# Substitutions in a nanobody against an Alba-like protein

The target is the DNA/RNA-binding protein Alba-like domain-containing protein from candidate division MSBL1.

Target sequence: MEEIRIGEKSKGEYISAVLWAFRNSHDSVVVAGLGTRISKSFDIVGEVVETLDNVEKKNSETFEKEGVPGIRITLSKREVEK

Starting nanobody, numbered sequentially like the target: QVQLVESGGGSVQAGGSLRLSCAASGRTSSLKVMAWFRQAPGKERENVAVILLRLGLPYYAESVKGRFTISRDNAKNTVYLQMNSLKPEDTAVYYCAAADRVTDGFFSEDLFDYWGQGTQVTVSS

The predicted pose of the binder on its target:
């Protein structure tokens, strides 16, 4: 499972990385954001699911790293609809 | 429902440049993606570049990265392909394509429902 950790790059660069991961035969991608990057992570996920008609958000899980909250958002391809 | 018209093809010597244009008309507000494909004689049609229209995000075939640039005109639903440092192997009929949906197969012909007539690009050595 490919994981993309959200940092200082532009939203567009992360969106492209997610799209490329799905194009390279990954069936699922995790978008992960720590602290102030949680909202950016949701923005990126929202844009990906708006862009790719065959990808959906499966779940999101909170985590903590050194006292800082984070989010891991799992995106997957839809199996049945092509 | 959507019509695509290419222009800008022609003949140049290796190392030269050409700029292709693709004007979309009709029900263009639903378009999500536009692309350039090319087909050399005896070969399968292949993706050259894709632009996701919402954010203007470009993607390129490896063979053209650094030489070709896909862009769009925000006002007119026109997409451009700037082709620099042209090589004889770039010789092909270039097609504009568009779709109102995007999947992980966004470089595949199967995604694209709307196609232009094609424009010839010939690069001589």

All structures and effects on binding described here are computational predictions, not measurements.

Round 1. The L55I variant is predicted to bind the target about as tightly as the starting design. The substitution moves a branch within an aliphatic side chain in the binder's CDR2. Neither version can be placed on the target with confidence, so there are no contacts to compare, and the starting design remains the current lead.

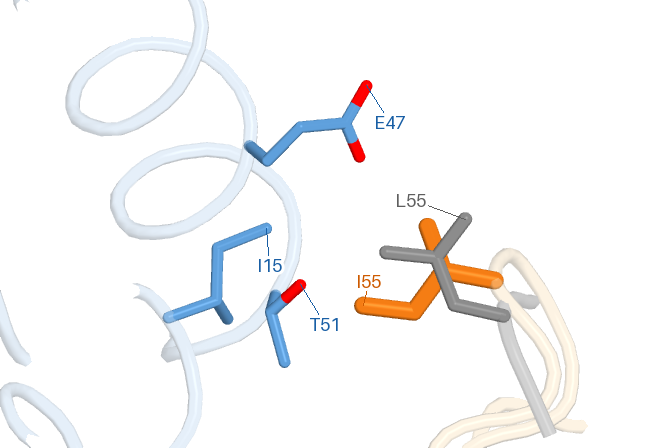
L55I near target Ile15, Glu47 and Thr51, with the old side chain in gray, the new one in orange and target residues in blue. Dashes in these pictures mark polar contacts in a single prediction; only those that persist from model to model count as bonds in the text.

Round 2. The binder with F106S and F107D is a weaker predicted hit than the current lead. Two adjacent aromatic rings in CDR3 give way to a small hydroxyl and a carboxylate. Lost hydrophobic surface may be the cost, but neither design has a reliable binding mode to support that reading. Both phenylalanines stay.

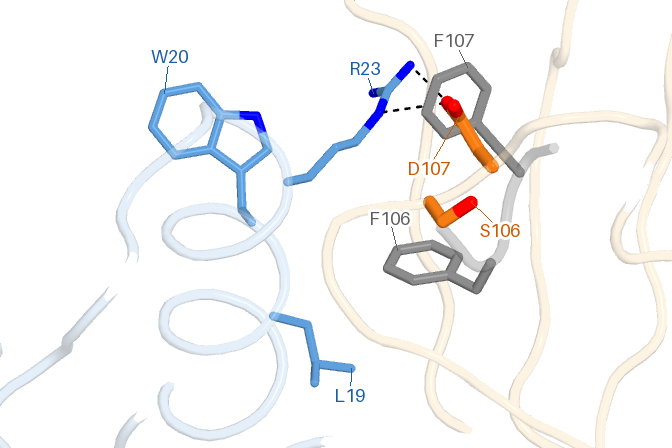
F106S and F107D near target Leu19, Trp20 and Arg23.

Round 3. R101F pushes predicted binding upward. With arginine at this CDR3 position the binder has no well-defined place on the target; with phenylalanine it settles, its ring resting against target Asp53, Val80 and Lys82. A neutral ring can cover the valine and the hydrocarbon stem of the lysine without bringing another positive charge close, which may explain the gain. The variant becomes the current lead.

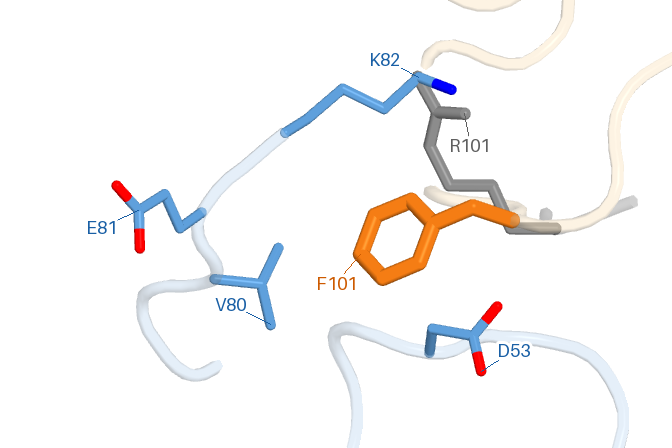
R101F with target Asp53, Val80, Glu81 and Lys82.

Round 4. The variant carrying L55Y and F106W is predicted to bind less tightly than the current lead. In the lead, binder Leu55 lies against target Glu47, while binder Phe106 grazes target Leu52. With both side chains enlarged, the binding mode becomes uncertain. Crowding is plausible, though it cannot be assigned to either site, and neither substitution is kept.

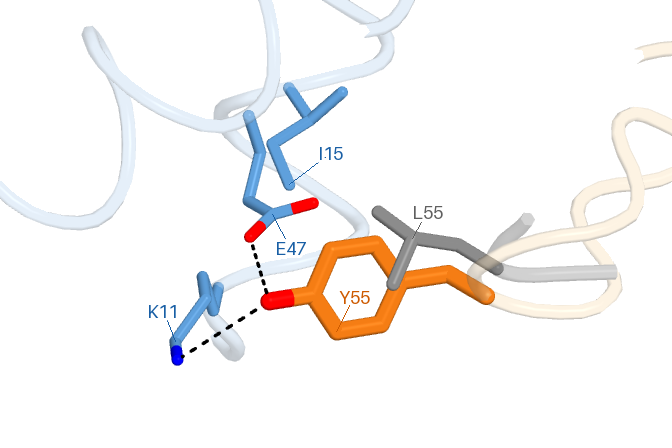
L55Y near target Lys11, Ile15 and Glu47.

Round 5. With D104E, the binder is a stronger predicted hit than the current lead. Asp104, in CDR3, already touches target Phe22, hydrogen-bonds to Asn54 and forms a salt bridge with Lys77. Glutamate preserves all of this and adds close packing with target Arg23 and Lys77. Its extra methylene appears to fill the site better while keeping the charge paired. D104E joins R101F in the lead.

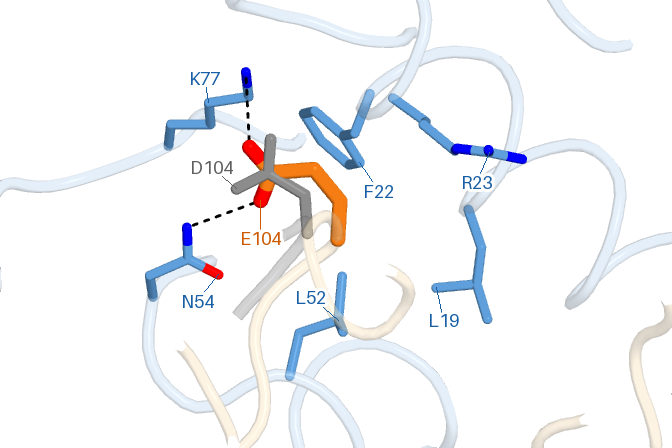
D104E with target Phe22, Arg23, Asn54 and Lys77.

Round 6. Together, F101N and E104D drive predicted binding sharply downward. Asparagine replaces the ring that covers target Asp53, Val80 and Lys82, position 104 returns to its shorter acid, and the complex loses its defined geometry. Because the round 3 design holds its place with Asp104, that loss points to Asn101, presumably too small and polar to stand in for the ring. The lead is unchanged.

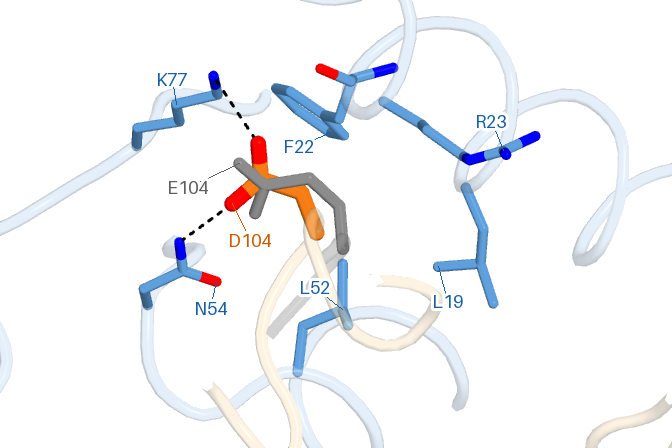
E104D among target Phe22, Arg23, Asn54 and Lys77.

Round 7. The complex with the L52K variant is predicted to be far weaker than that with the current lead. The binder's Leu52, in CDR2, sits against target Thr51, and with lysine there no dependable arrangement emerges. The likely difficulty is a charged amine in a spot suited to nonpolar contact, where shedding water would go uncompensated. Leucine is retained.

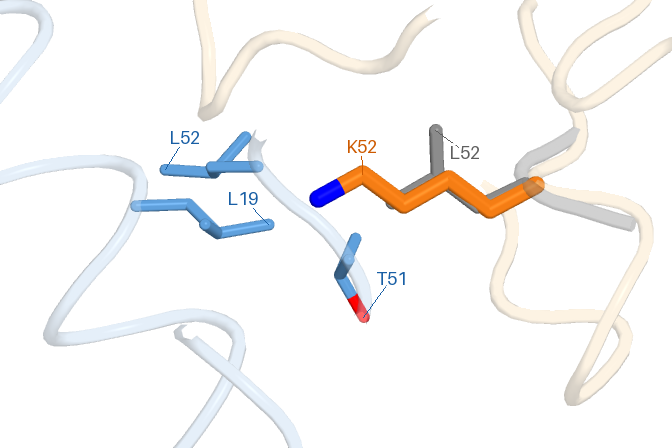
L52K, overlaid on the earlier design's pose, near target Leu19, Thr51 and Leu52.

Round 8. The binder with K32Y is a much weaker predicted hit than the current lead. Lys32, in CDR1, forms a salt bridge with target Asp53. Tyrosine removes the charge and puts a broad, rigid ring in place of a flexible chain, and the binder's position becomes unresolved. Lost pairing, poor fit or both could be responsible, and lysine stays.

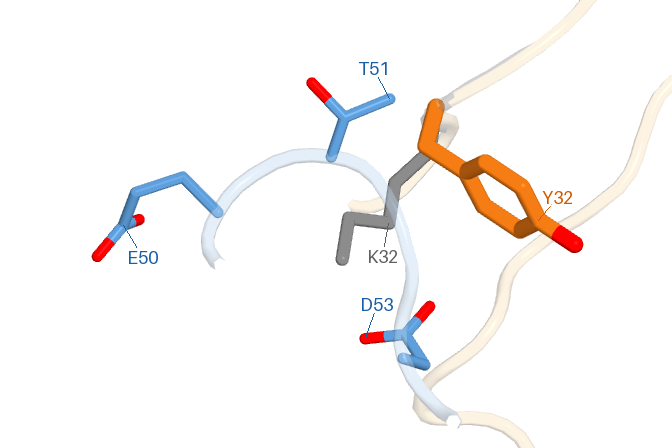
K32Y, overlaid on the earlier design's pose, near target Glu50, Thr51 and Asp53.

Round 9. F107M with F112Y moves predicted binding upward. In CDR3, Phe107 leans on target Arg23, whereas methionine only brushes it; Phe112 has no persistent partner, whereas tyrosine just reaches target Lys82. Elsewhere, binder Phe106 gains contact with Arg23 and binder Lys32 closes up against target Asp53. Binder Leu57 loses its packing with target Ile15, and binder Tyr59 its hydrogen bond and packing with Ser16. The light contacts of the new side chains do not explain the gain, which may reflect this wider adjustment. Both substitutions enter the lead.

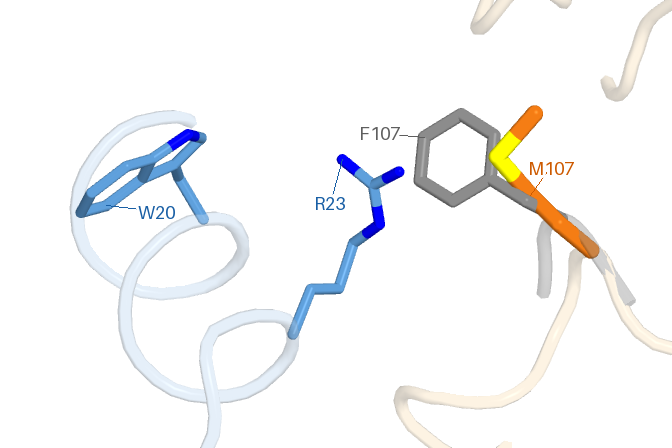
F107M beside target Trp20 and Arg23.

Round 10. The variant with K32L and L55H is predicted to bind far less tightly than the current lead. Leucine at 32 gives up the salt bridge and keeps only a glancing contact with target Asp53. Histidine at 55 stays against target Glu47 and adds a hydrogen bond to it, but loses leucine's contact with Ile15. Binder Leu57, Tyr59 and Met107 regain interactions with target Ile15, Ser16 and Arg23, respectively. These additions apparently fail to offset the losses, among which the salt bridge is a likely but unisolated cause. The pair is discarded.

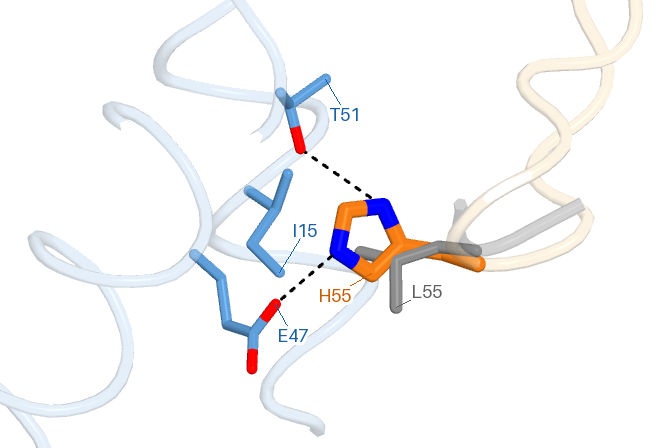
L55H with target Ile15, Glu47 and Thr51.

Round 11. Carrying K32Y and L55W, the binder is a far weaker predicted hit than the current lead. The substitutions replace the lysine paired with target Asp53 and the leucine lying against Ile15 and Glu47, and the binder can no longer be positioned reliably. K32Y alone has this effect in round 8, so little can be inferred about tryptophan. Neither is carried forward.

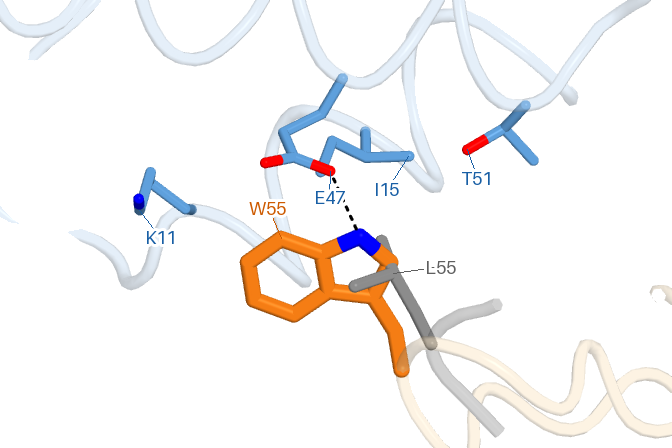
L55W near target Lys11, Ile15, Glu47 and Thr51.

Round 12. D110Y leaves predicted binding essentially where it is. Asp110, in CDR3, makes only marginal contact with target Lys82, and tyrosine finds no lasting partner. Tolerance of so large a chemical change suggests that this position lies outside the working interface. The current lead keeps Asp110.

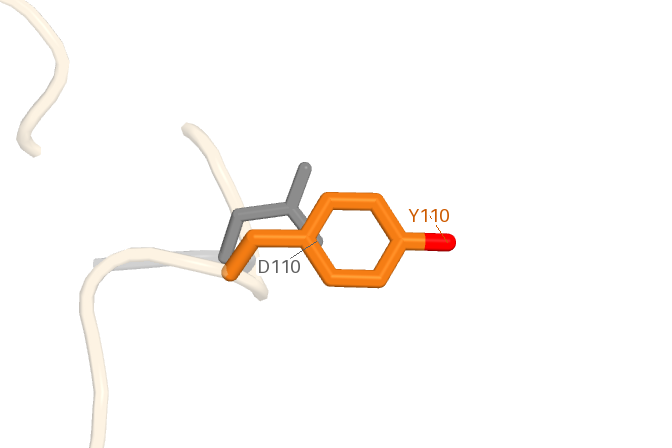
D110Y, with no target residue close enough to be drawn.

Round 13. The complex with the K32N and D113E variant is predicted to be much weaker than that with the current lead. Binder Lys32 and Asp113, the latter in CDR3, form salt bridges with target Asp53 and Lys82, respectively, and neither replacement maintains contact with the target. Asparagine is short and neutral, while glutamate keeps the charge but apparently places it poorly. Their shares of the loss cannot be separated, and both are dropped.

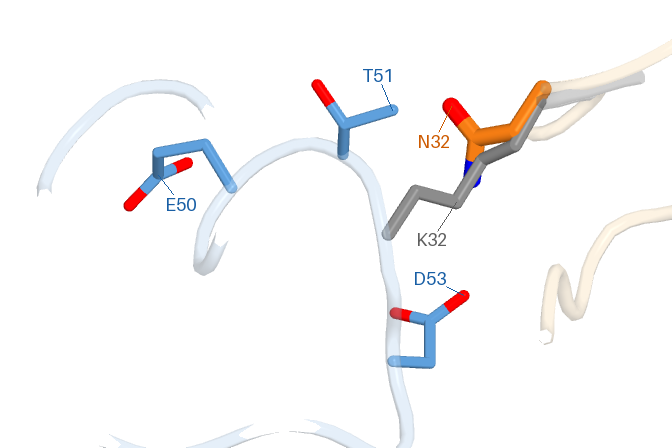
K32N near target Glu50, Thr51 and Asp53.

Round 14. The binder with T103N and E104Q is a much weaker predicted hit than the current lead. Thr103 rests against target Asn54, beside the Glu104 network, and the variant has no trustworthy binding mode. Glutamine has nearly the shape of glutamate but cannot form the salt bridge with target Lys77. This suggests that the charge matters, although T103N may also contribute. The lead stands.

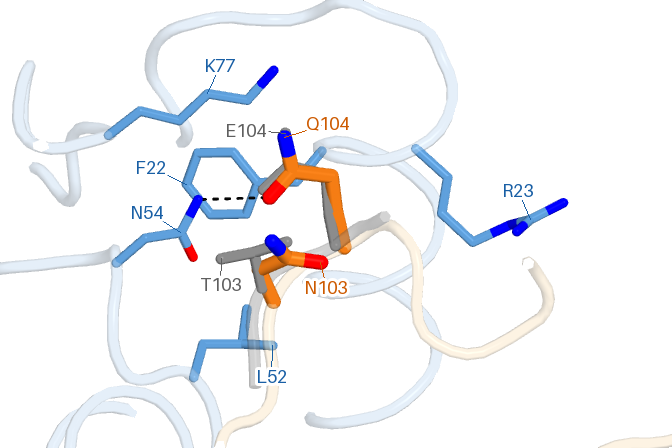
T103N and E104Q near target Phe22, Arg23, Asn54 and Lys77.

Round 15. K32H with L52F shifts predicted binding little in either direction. Histidine trades lysine's salt bridge and packing with target Asp53 for a hydrogen bond. Phenylalanine sits firmly against target Leu19 and Thr51, which leucine only skims in the current lead. Binder Arg54 switches its salt bridge from target Glu47 to Asp53 and hydrogen-bonds to the backbone of Glu50 and Thr51, while binder Asp113 loses its pairing with target Lys82. Gains and losses seem to cancel, with Arg54 perhaps taking over from lysine. The lead does not change.

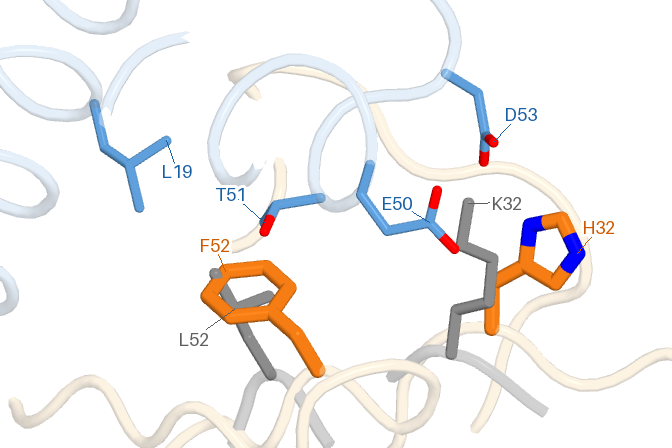
K32H and L52F with target Leu19, Glu50, Thr51 and Asp53.

Round 16. The E104R variant is predicted to bind far less tightly than the current lead. Glu104 lies against target Phe22 and Arg23, hydrogen-bonds to Asn54 and pairs with Lys77; with arginine, no settled complex is found. A larger, positive side chain beside Arg23 and Lys77 probably turns attraction into repulsion, consistent with the result for neutral glutamine. Glutamate is retained.

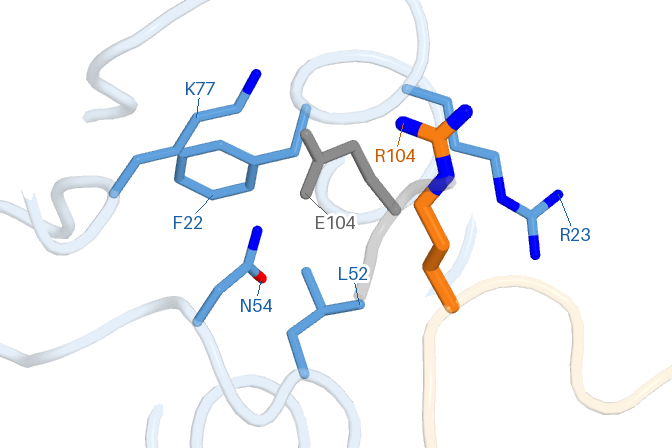
E104R near target Phe22, Arg23, Asn54 and Lys77.

Round 17. With L55V and L57M, the binder is a stronger predicted hit than the current lead. Valine withdraws from target Ile15 and only lightly touches Glu47 and Thr51. Further along CDR2, Leu57 skims target Ile15, Ser16 and Leu19, whereas methionine lies closely along Gly12, Ile15 and Ser16. Binder Tyr59 also gains contact with target Arg23. An unbranched, flexible chain may follow this helical surface better, with the smaller valine leaving it room, but neither substitution is tested alone. Both are kept.

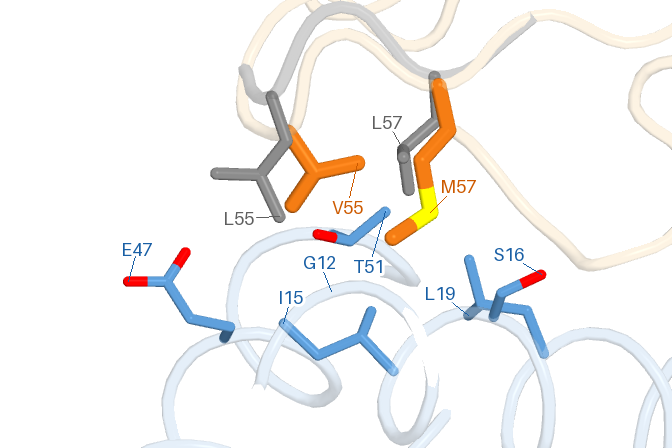
L55V and L57M with target Gly12, Ile15, Ser16, Leu19, Glu47 and Thr51.

The round 17 design is the best overall, carrying L55V, L57M, R101F, D104E, F107M and F112Y. It is predicted to bind far better than the starting nanobody, with moderate confidence in the modelled interface.

Final sequence: QVQLVESGGGSVQAGGSLRLSCAASGRTSSLKVMAWFRQAPGKERENVAVILLRVGMPYYAESVKGRFTISRDNAKNTVYLQMNSLKPEDTAVYYCAAADFVTEGFMSEDLYDYWGQGTQVTVSS

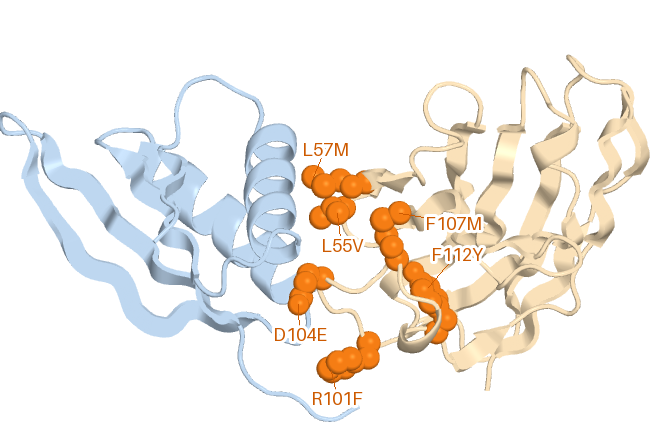
The final complex, with the target in pale blue, the binder in pale orange and side chains that differ from the start as orange spheres.

For this target, the predictions favor a CDR3 anchored by a ring and an acid. Binder position 101 prefers phenylalanine to arginine or asparagine, covering target Asp53, Val80 and Lys82. Position 104 prefers glutamate, which pairs with target Lys77, hydrogen-bonds to Asn54 and fits against Phe22 and Arg23. Around these anchors, the backbone of binder Val102 hydrogen-bonds to target Asp53, and Thr103 meets Asn54. Target Lys82 is held by the Leu111 backbone and the Asp113 carboxylate.

The target's acidic patch favors positive partners. Binder Lys32 pairs with Asp53 and hydrogen-bonds to the Glu50 backbone, while binder Arg54 pairs with Glu47 and lies against Glu50. Along the target helix from Gly12 to Arg23, the favored arrangement is methionine at binder position 57, accompanied by valine at 55, with the rings of Tyr59 and Phe106 against Arg23.

The predictions argue against a positive charge at binder position 52 or 104 and, less directly, against neutralizing 104 or lengthening Asp113. They also disfavor removing Lys32, a loss tolerated only when histidine and Arg54 both engage target Asp53, in the presence of L52F. Large aromatic residues at 55 appear only in weaker paired variants and merit caution, while tyrosine at 110 offers no predicted benefit.